Biochemist: The target is a phage-related protein from Bacillota, possibly just one domain of it.

Target sequence: MTDHNDLVNHPSHYKKFNFEAIEVIDEVAPAFEPKLSFSIGNALKYILRAPFKGTTSQDLEKAVWYLKHAIKLLDVK

Starting minibinder sequence: MKERIRKIVREVAKERPPDATPLEVLEEIERRLEEAGLANKGVAEYIAAAKKIVKENPDLKDPDNFEFPLLMMERNIPKAAEKLQ

A model of the two together, with the target as the first chain:
């Protein structure tokens, strides 16, 4: 693996995963029905942000808002 | 059709006036996709849900909080279009 020792792969002082949040969202959100995708994507954004912000509970509450919104959309015909 | 959708979303995001609201941006995206014949059922459902969210969530009225959602839409609306071709 040519880049596993590369310091530009976001070492711990950047406080990032070894992936970008948009990469996770691109795989997960479109797997849901189109009417849910935006909500799921925003929920994932805040879940993935929460470990690195000084406002973890606020970020998790935002994620909950989007998840509850997605659930309400599943009750709409 | 994915590249055409992506280009439209990117262009709207790039060209938006500084004072454009998230709802106005979504409406412009919707309008251009409809004019181009690219607003199939999957696209329409995605945008309708996004419009409802920006109306109901005050946090998204702030343009700085809408930058990441714009990136998501550029990448995810084309995929929504594929699910309902």
């Amino acid at each position: 693996m040519t880049d596993h020792n590369d310091l530009v792969n976001h070492p711990s002082h950047y406080k990032k995963f070894n992936f970008e949040a948009i990469e996770v969202i691109d795989e997960v959100a479109p797997a849901f029905e189109p009417k849910l995708s935006f909500s799921i994507g925003n929920a994932l954004k805040y879940i993935l942000r929460a470990p690195f912000k000084g406002t973890t509970s606020q970020d998790l509450e935002k994620a909950v808002w989007y998840l509850k919104h997605a659930i309400k959309l599943l009750d709409v015909k | 059709m994915k590249e055409r959708i992506r280009k439209i979303v990117r262009e709207v995001a790039k060209e938006r006036p500084p004072d454009a609201t998230p709802l106005e941006v979504l409406e412009e995206i919707e309008r251009r996709l409809e004019e181009a014949g690219l607003a199939n059922k999957g696209v329409a459902e995605y945008i309708a849900a996004a419009k409802k969210i920006v109306k109901e969530n005050p946090d998204l009225k702030d343009p700085d909080n809408f930058e990441f959602p714009l990136l998501m839409m550029e990448r995810n609306i084309p995929k929504a279009a594929e699910k309902l071709q």

Structural biologist: All the structures and binding outcomes we discuss are computational predictions, not measurements.

Biochemist: What does the swap A50Y, in the binder's third helix, do?

Structural biologist: It is predicted to destabilize the complex severely. Alanine sits against the target's F38, whereas the tyrosine mutant cannot be placed on the target with confidence. There is probably no room for a ring, and the starting design remains our reference.

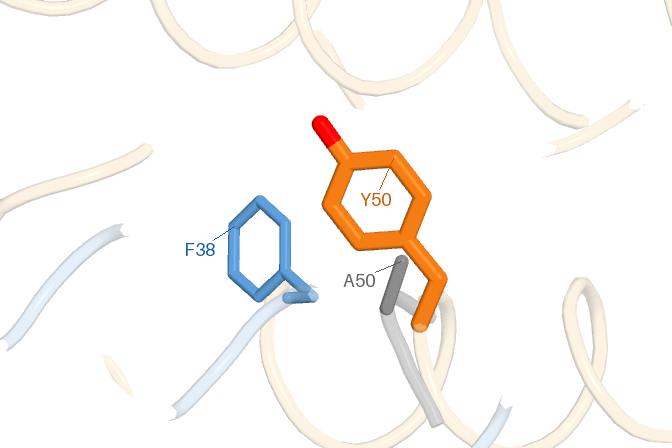
A50Y beside target F38, with the old side chain gray, the new one orange and target residues blue. Each close-up shows one of several predicted models, with close polar atoms joined by dashes; the text follows the consensus of the predictions, so the two can differ.

Biochemist: And N57D, in the loop after that helix?

Structural biologist: Predicted binding is improved. Both side chains touch the target's W65 and hydrogen-bond to its Y66, so these contacts don't explain the gain, though a charged carboxylate may accept that bond more strongly. This mutant becomes the reference.

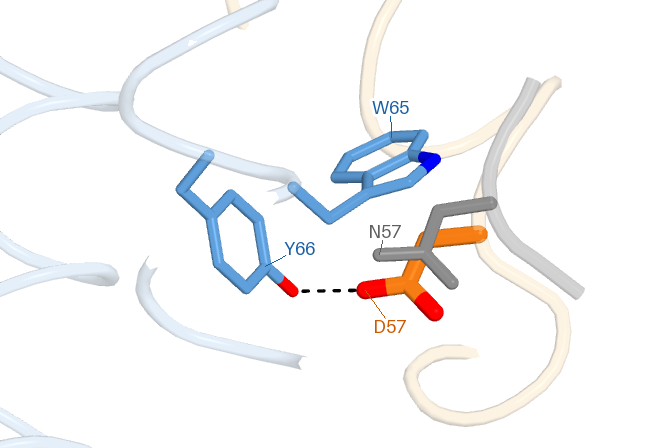
N57D with target W65 and Y66.

Biochemist: How does R75Y fare, in the binder's fourth helix?

Structural biologist: It is predicted to weaken binding greatly. Arginine lies against target I22 and D26, forming a salt bridge with the latter. Tyrosine touches only D26 and cannot pair with its charge, a likely cause of the drop.

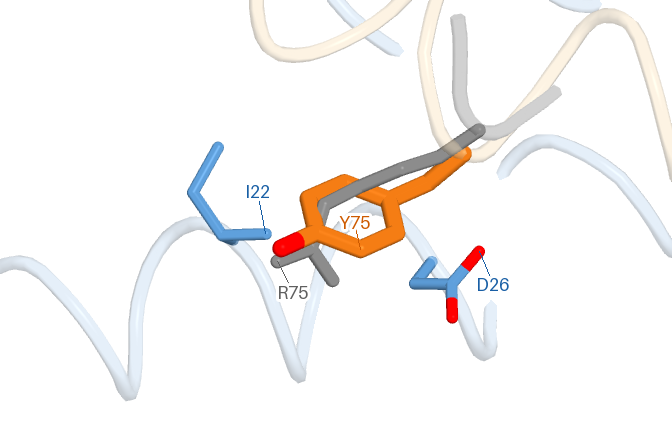
R75Y with target I22 and D26.

Biochemist: What about K83H, at the end of that helix?

Structural biologist: Predicted binding is reduced. Lysine hydrogen-bonds to the backbone of target A31 and touches target F32; histidine trades both for contact with target P34. It may be too short to reach that backbone.

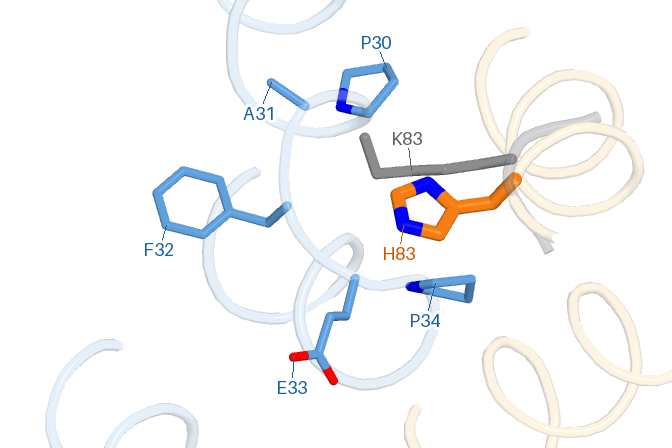
K83H with target residues P30 through P34.

Biochemist: And N76Y, in the same helix?

Structural biologist: That is predicted to diminish binding sharply. Asparagine hydrogen-bonds to target D26 and touches target P30. Tyrosine keeps those partners and adds target I25 and A29, but the binder's M72, R75 and K79 each lose a contact. The ring seems to gain its footing at its neighbors' expense.

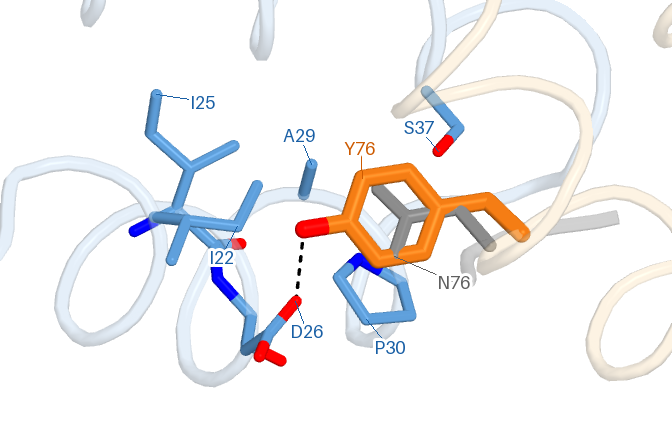
N76Y with target residues including I25, D26, A29 and P30.

Biochemist: What happens with A80V, a turn further along?

Structural biologist: Predicted binding is greatly reduced. Both residues touch target P34, while binder K79 gains a salt bridge to target D26 and binder K83 leaves target F32. The contacts offer no clear explanation, though branched valine generally suits helices less well than alanine.

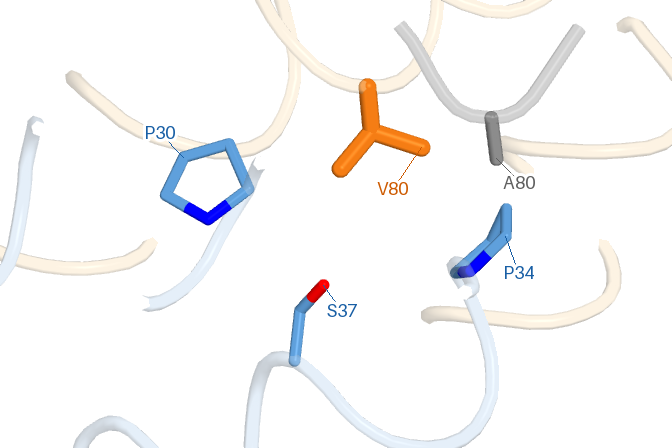
A80V with target P30, P34 and S37.

Biochemist: Back in the third helix, what does Y46L do?

Structural biologist: It is predicted to destabilize the complex substantially. Tyrosine spans the target's P34, S37 and F38, while leucine reaches only P34. Binder N76 also loses its hold on target D26 and P30, suggesting that the broad ring helps seat both helices.

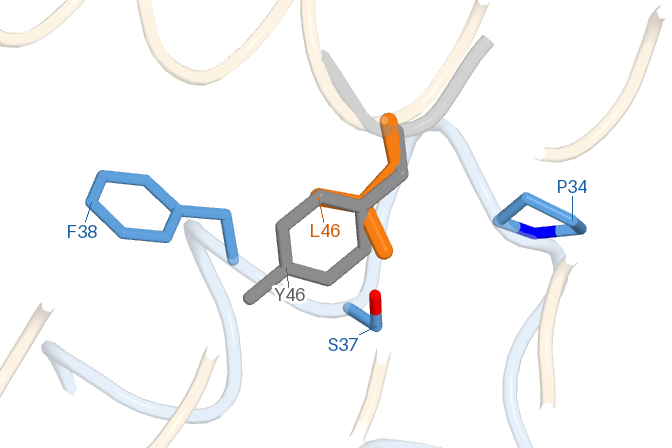
Y46L with target P34, S37 and F38.

Biochemist: How about A80Q, in the fourth helix?

Structural biologist: It is predicted to weaken binding. Glutamine keeps alanine's contact with target P34 and adds a hydrogen bond to target S37, but binder N76 switches its own bond from target D26 to S37. As with valine, extra bulk may disturb the surrounding fit.

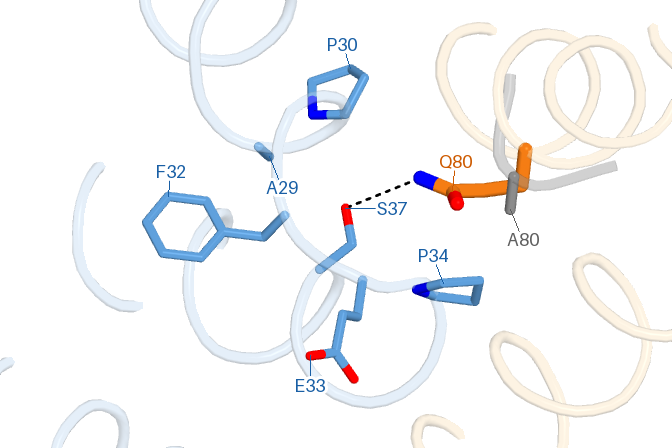
A80Q with target residues including P34 and S37.

Biochemist: And E45Q, in the third helix?

Structural biologist: Predicted binding is essentially unchanged. Glutamate touches the target's K35, and glutamine touches its P34 as well. The negative charge appears dispensable, and the reference still carries only N57D.

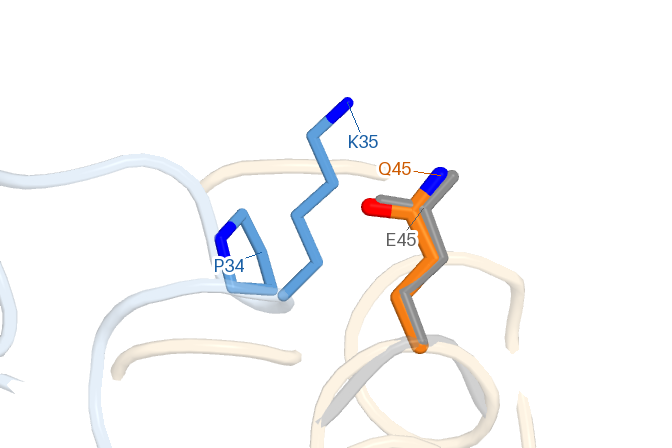
E45Q with target P34 and K35.

Biochemist: What does D59F do, in the loop between those helices?

Structural biologist: It is predicted to boost binding. Aspartate forms a salt bridge with target K62; phenylalanine instead rests against the target's K62, W65 and Y66. Covering this largely aromatic patch plausibly outweighs the lost charge pair. Among other shifts, binder V54 now meets target F38, and binder E56 forms a salt bridge with target K72. D59F joins N57D in the reference.

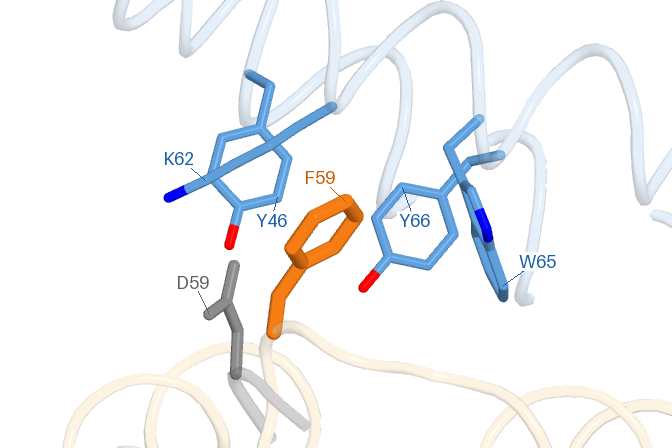
D59F with target Y46, K62, W65 and Y66.

Biochemist: What about A50F, in the third helix?

Structural biologist: Predicted binding is drastically reduced. Where alanine fits against target F38, phenylalanine leaves no reliable model of the complex. Tyrosine does the same, which points to the ring's bulk rather than the hydroxyl.

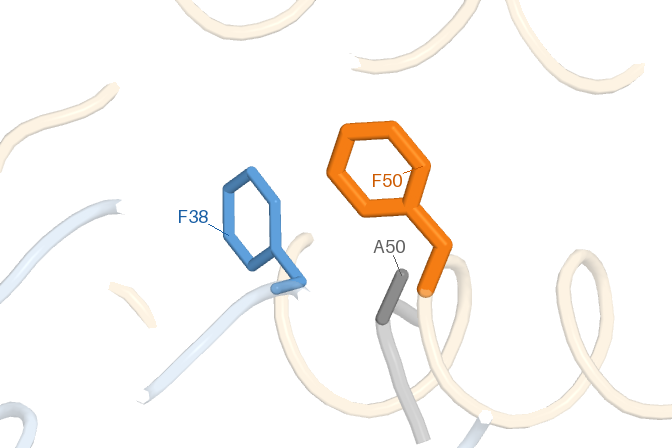
A50F with target F38.

Biochemist: And A49L, next door?

Structural biologist: It is predicted to destabilize the complex severely. Alanine contacts target K35 and L73, and with leucine no bound arrangement is convincing. The helix probably approaches too closely here to accommodate the longer side chain.

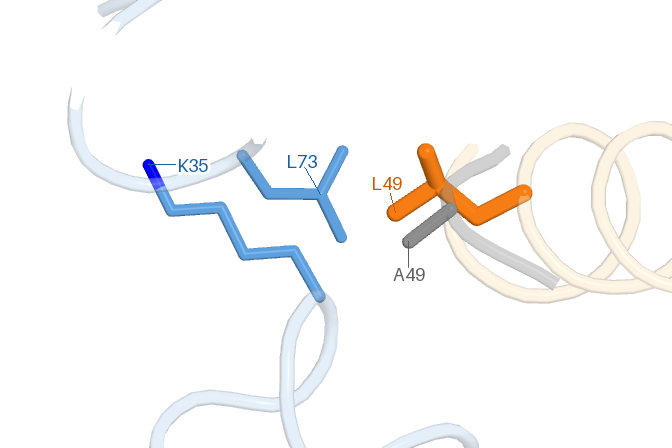
A49L with target K35 and L73.

Biochemist: How does K83R fare, near the binder's C-terminus?

Structural biologist: It is predicted to diminish binding. Arginine retains lysine's hydrogen bond to the target backbone at A31 and adds another at F32, but loses the packing against F32. Positive charge alone seems insufficient, and lysine's slender shape may fit better than arginine or histidine.

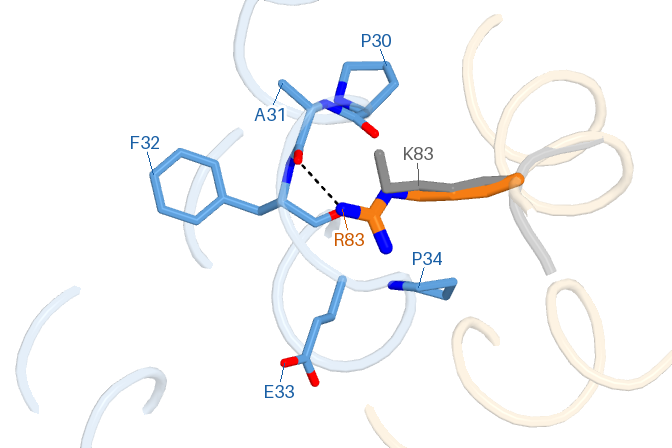
K83R with target residues P30 through P34.

Biochemist: What happens with P69I, early in the fourth helix?

Structural biologist: It is predicted to weaken binding greatly. Both residues touch target F38, but farther away binder K83 and L84 lose contact with target F32 and P34, respectively. Proline may set the helix's position, although the local contacts don't settle this.

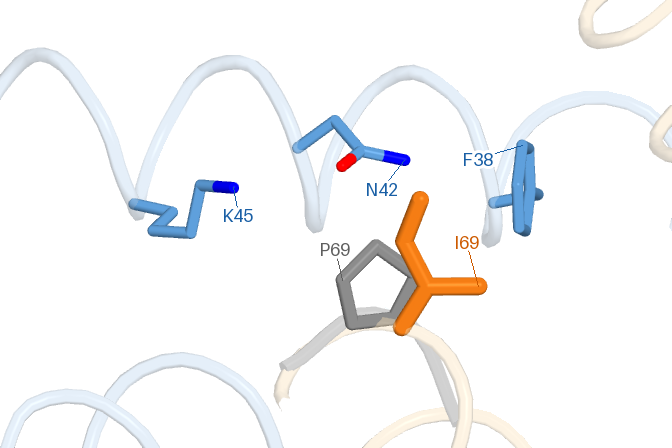
P69I with target F38, N42 and K45.

Biochemist: And N65W, a turn earlier?

Structural biologist: Predicted binding is sharply reduced. Asparagine only grazes target K45 and Y46, whereas tryptophan meets target F38 and hydrogen-bonds to target Y66. New salt bridges appear elsewhere, but binder V54 loses target F38 and binder E56 loses its bridge to target K72. The large ring may force a poorer overall fit.

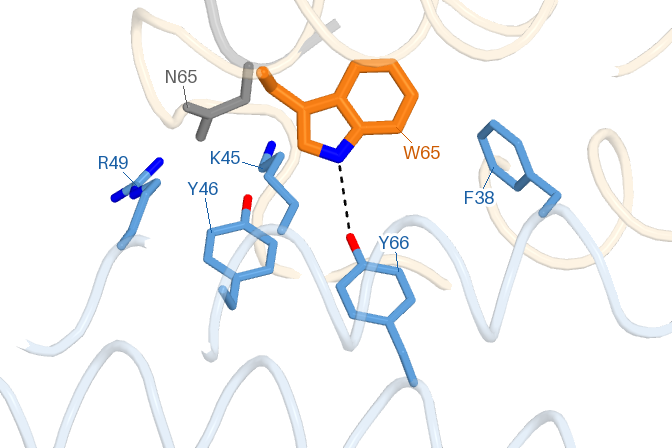
N65W with target F38, K45, Y46, R49 and Y66.

Biochemist: What does E45H do, in the third helix?

Structural biologist: Predicted binding stays about the same. Here both glutamate and histidine merely brush target P34 and K35, consistent with a tolerant position at the rim. The reference keeps glutamate.

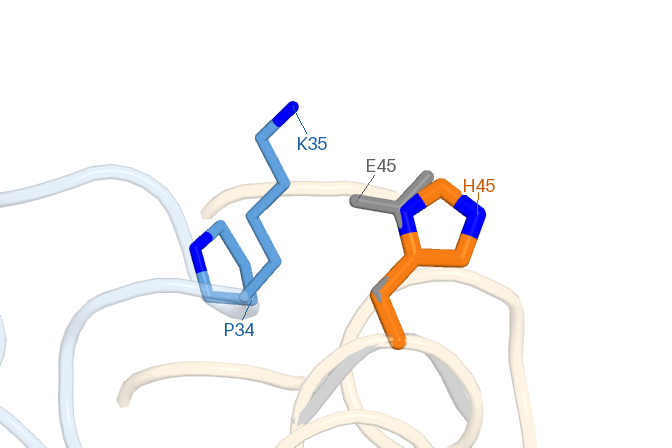
E45H with target P34 and K35.

Biochemist: Which design comes out best overall?

Structural biologist: The N57D+D59F mutant, which is predicted to strengthen binding relative to the start.

Its sequence is: MKERIRKIVREVAKERPPDATPLEVLEEIERRLEEAGLANKGVAEYIAAAKKIVKEDPFLKDPDNFEFPLLMMERNIPKAAEKLQ

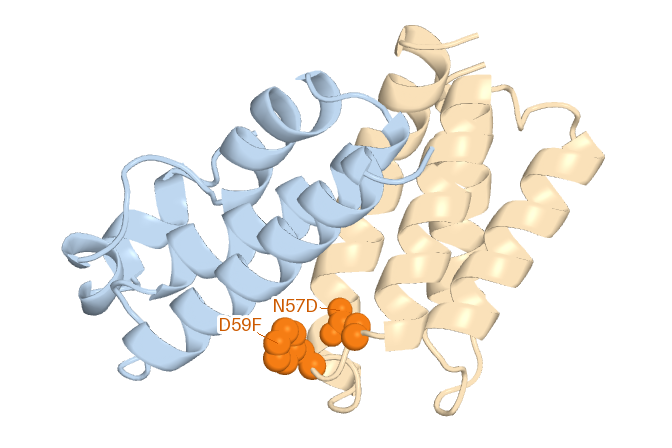
The whole final complex, with the target pale blue, the binder pale orange and the N57D+D59F side chains as orange spheres.

Biochemist: So what does this target want from a binder?

Structural biologist: The predictions favor a close, mostly nonpolar fit around target F38, supplied by the binder's Y46, A50, I53, V54, P69, M72 and M73. Among the residues compared, they prefer tyrosine at binder position 46, proline at 69 and small alanines at 49, 50 and 80. Against target W65 and Y66, they favor a binder loop with a hydrogen-bonding aspartate at 57 and an aromatic phenylalanine at 59.

Along the binder's fourth helix, they favor specific polar partners: R75 for a salt bridge to target D26, N76 for a hydrogen bond to the same residue, and K83 for the target backbone at A31. Binder position 45 tolerates glutamate, glutamine or histidine. The predictions argue against enlarging those alanines or placing big rings at binder positions 65, 75 and 76, even where a ring adds contacts of its own.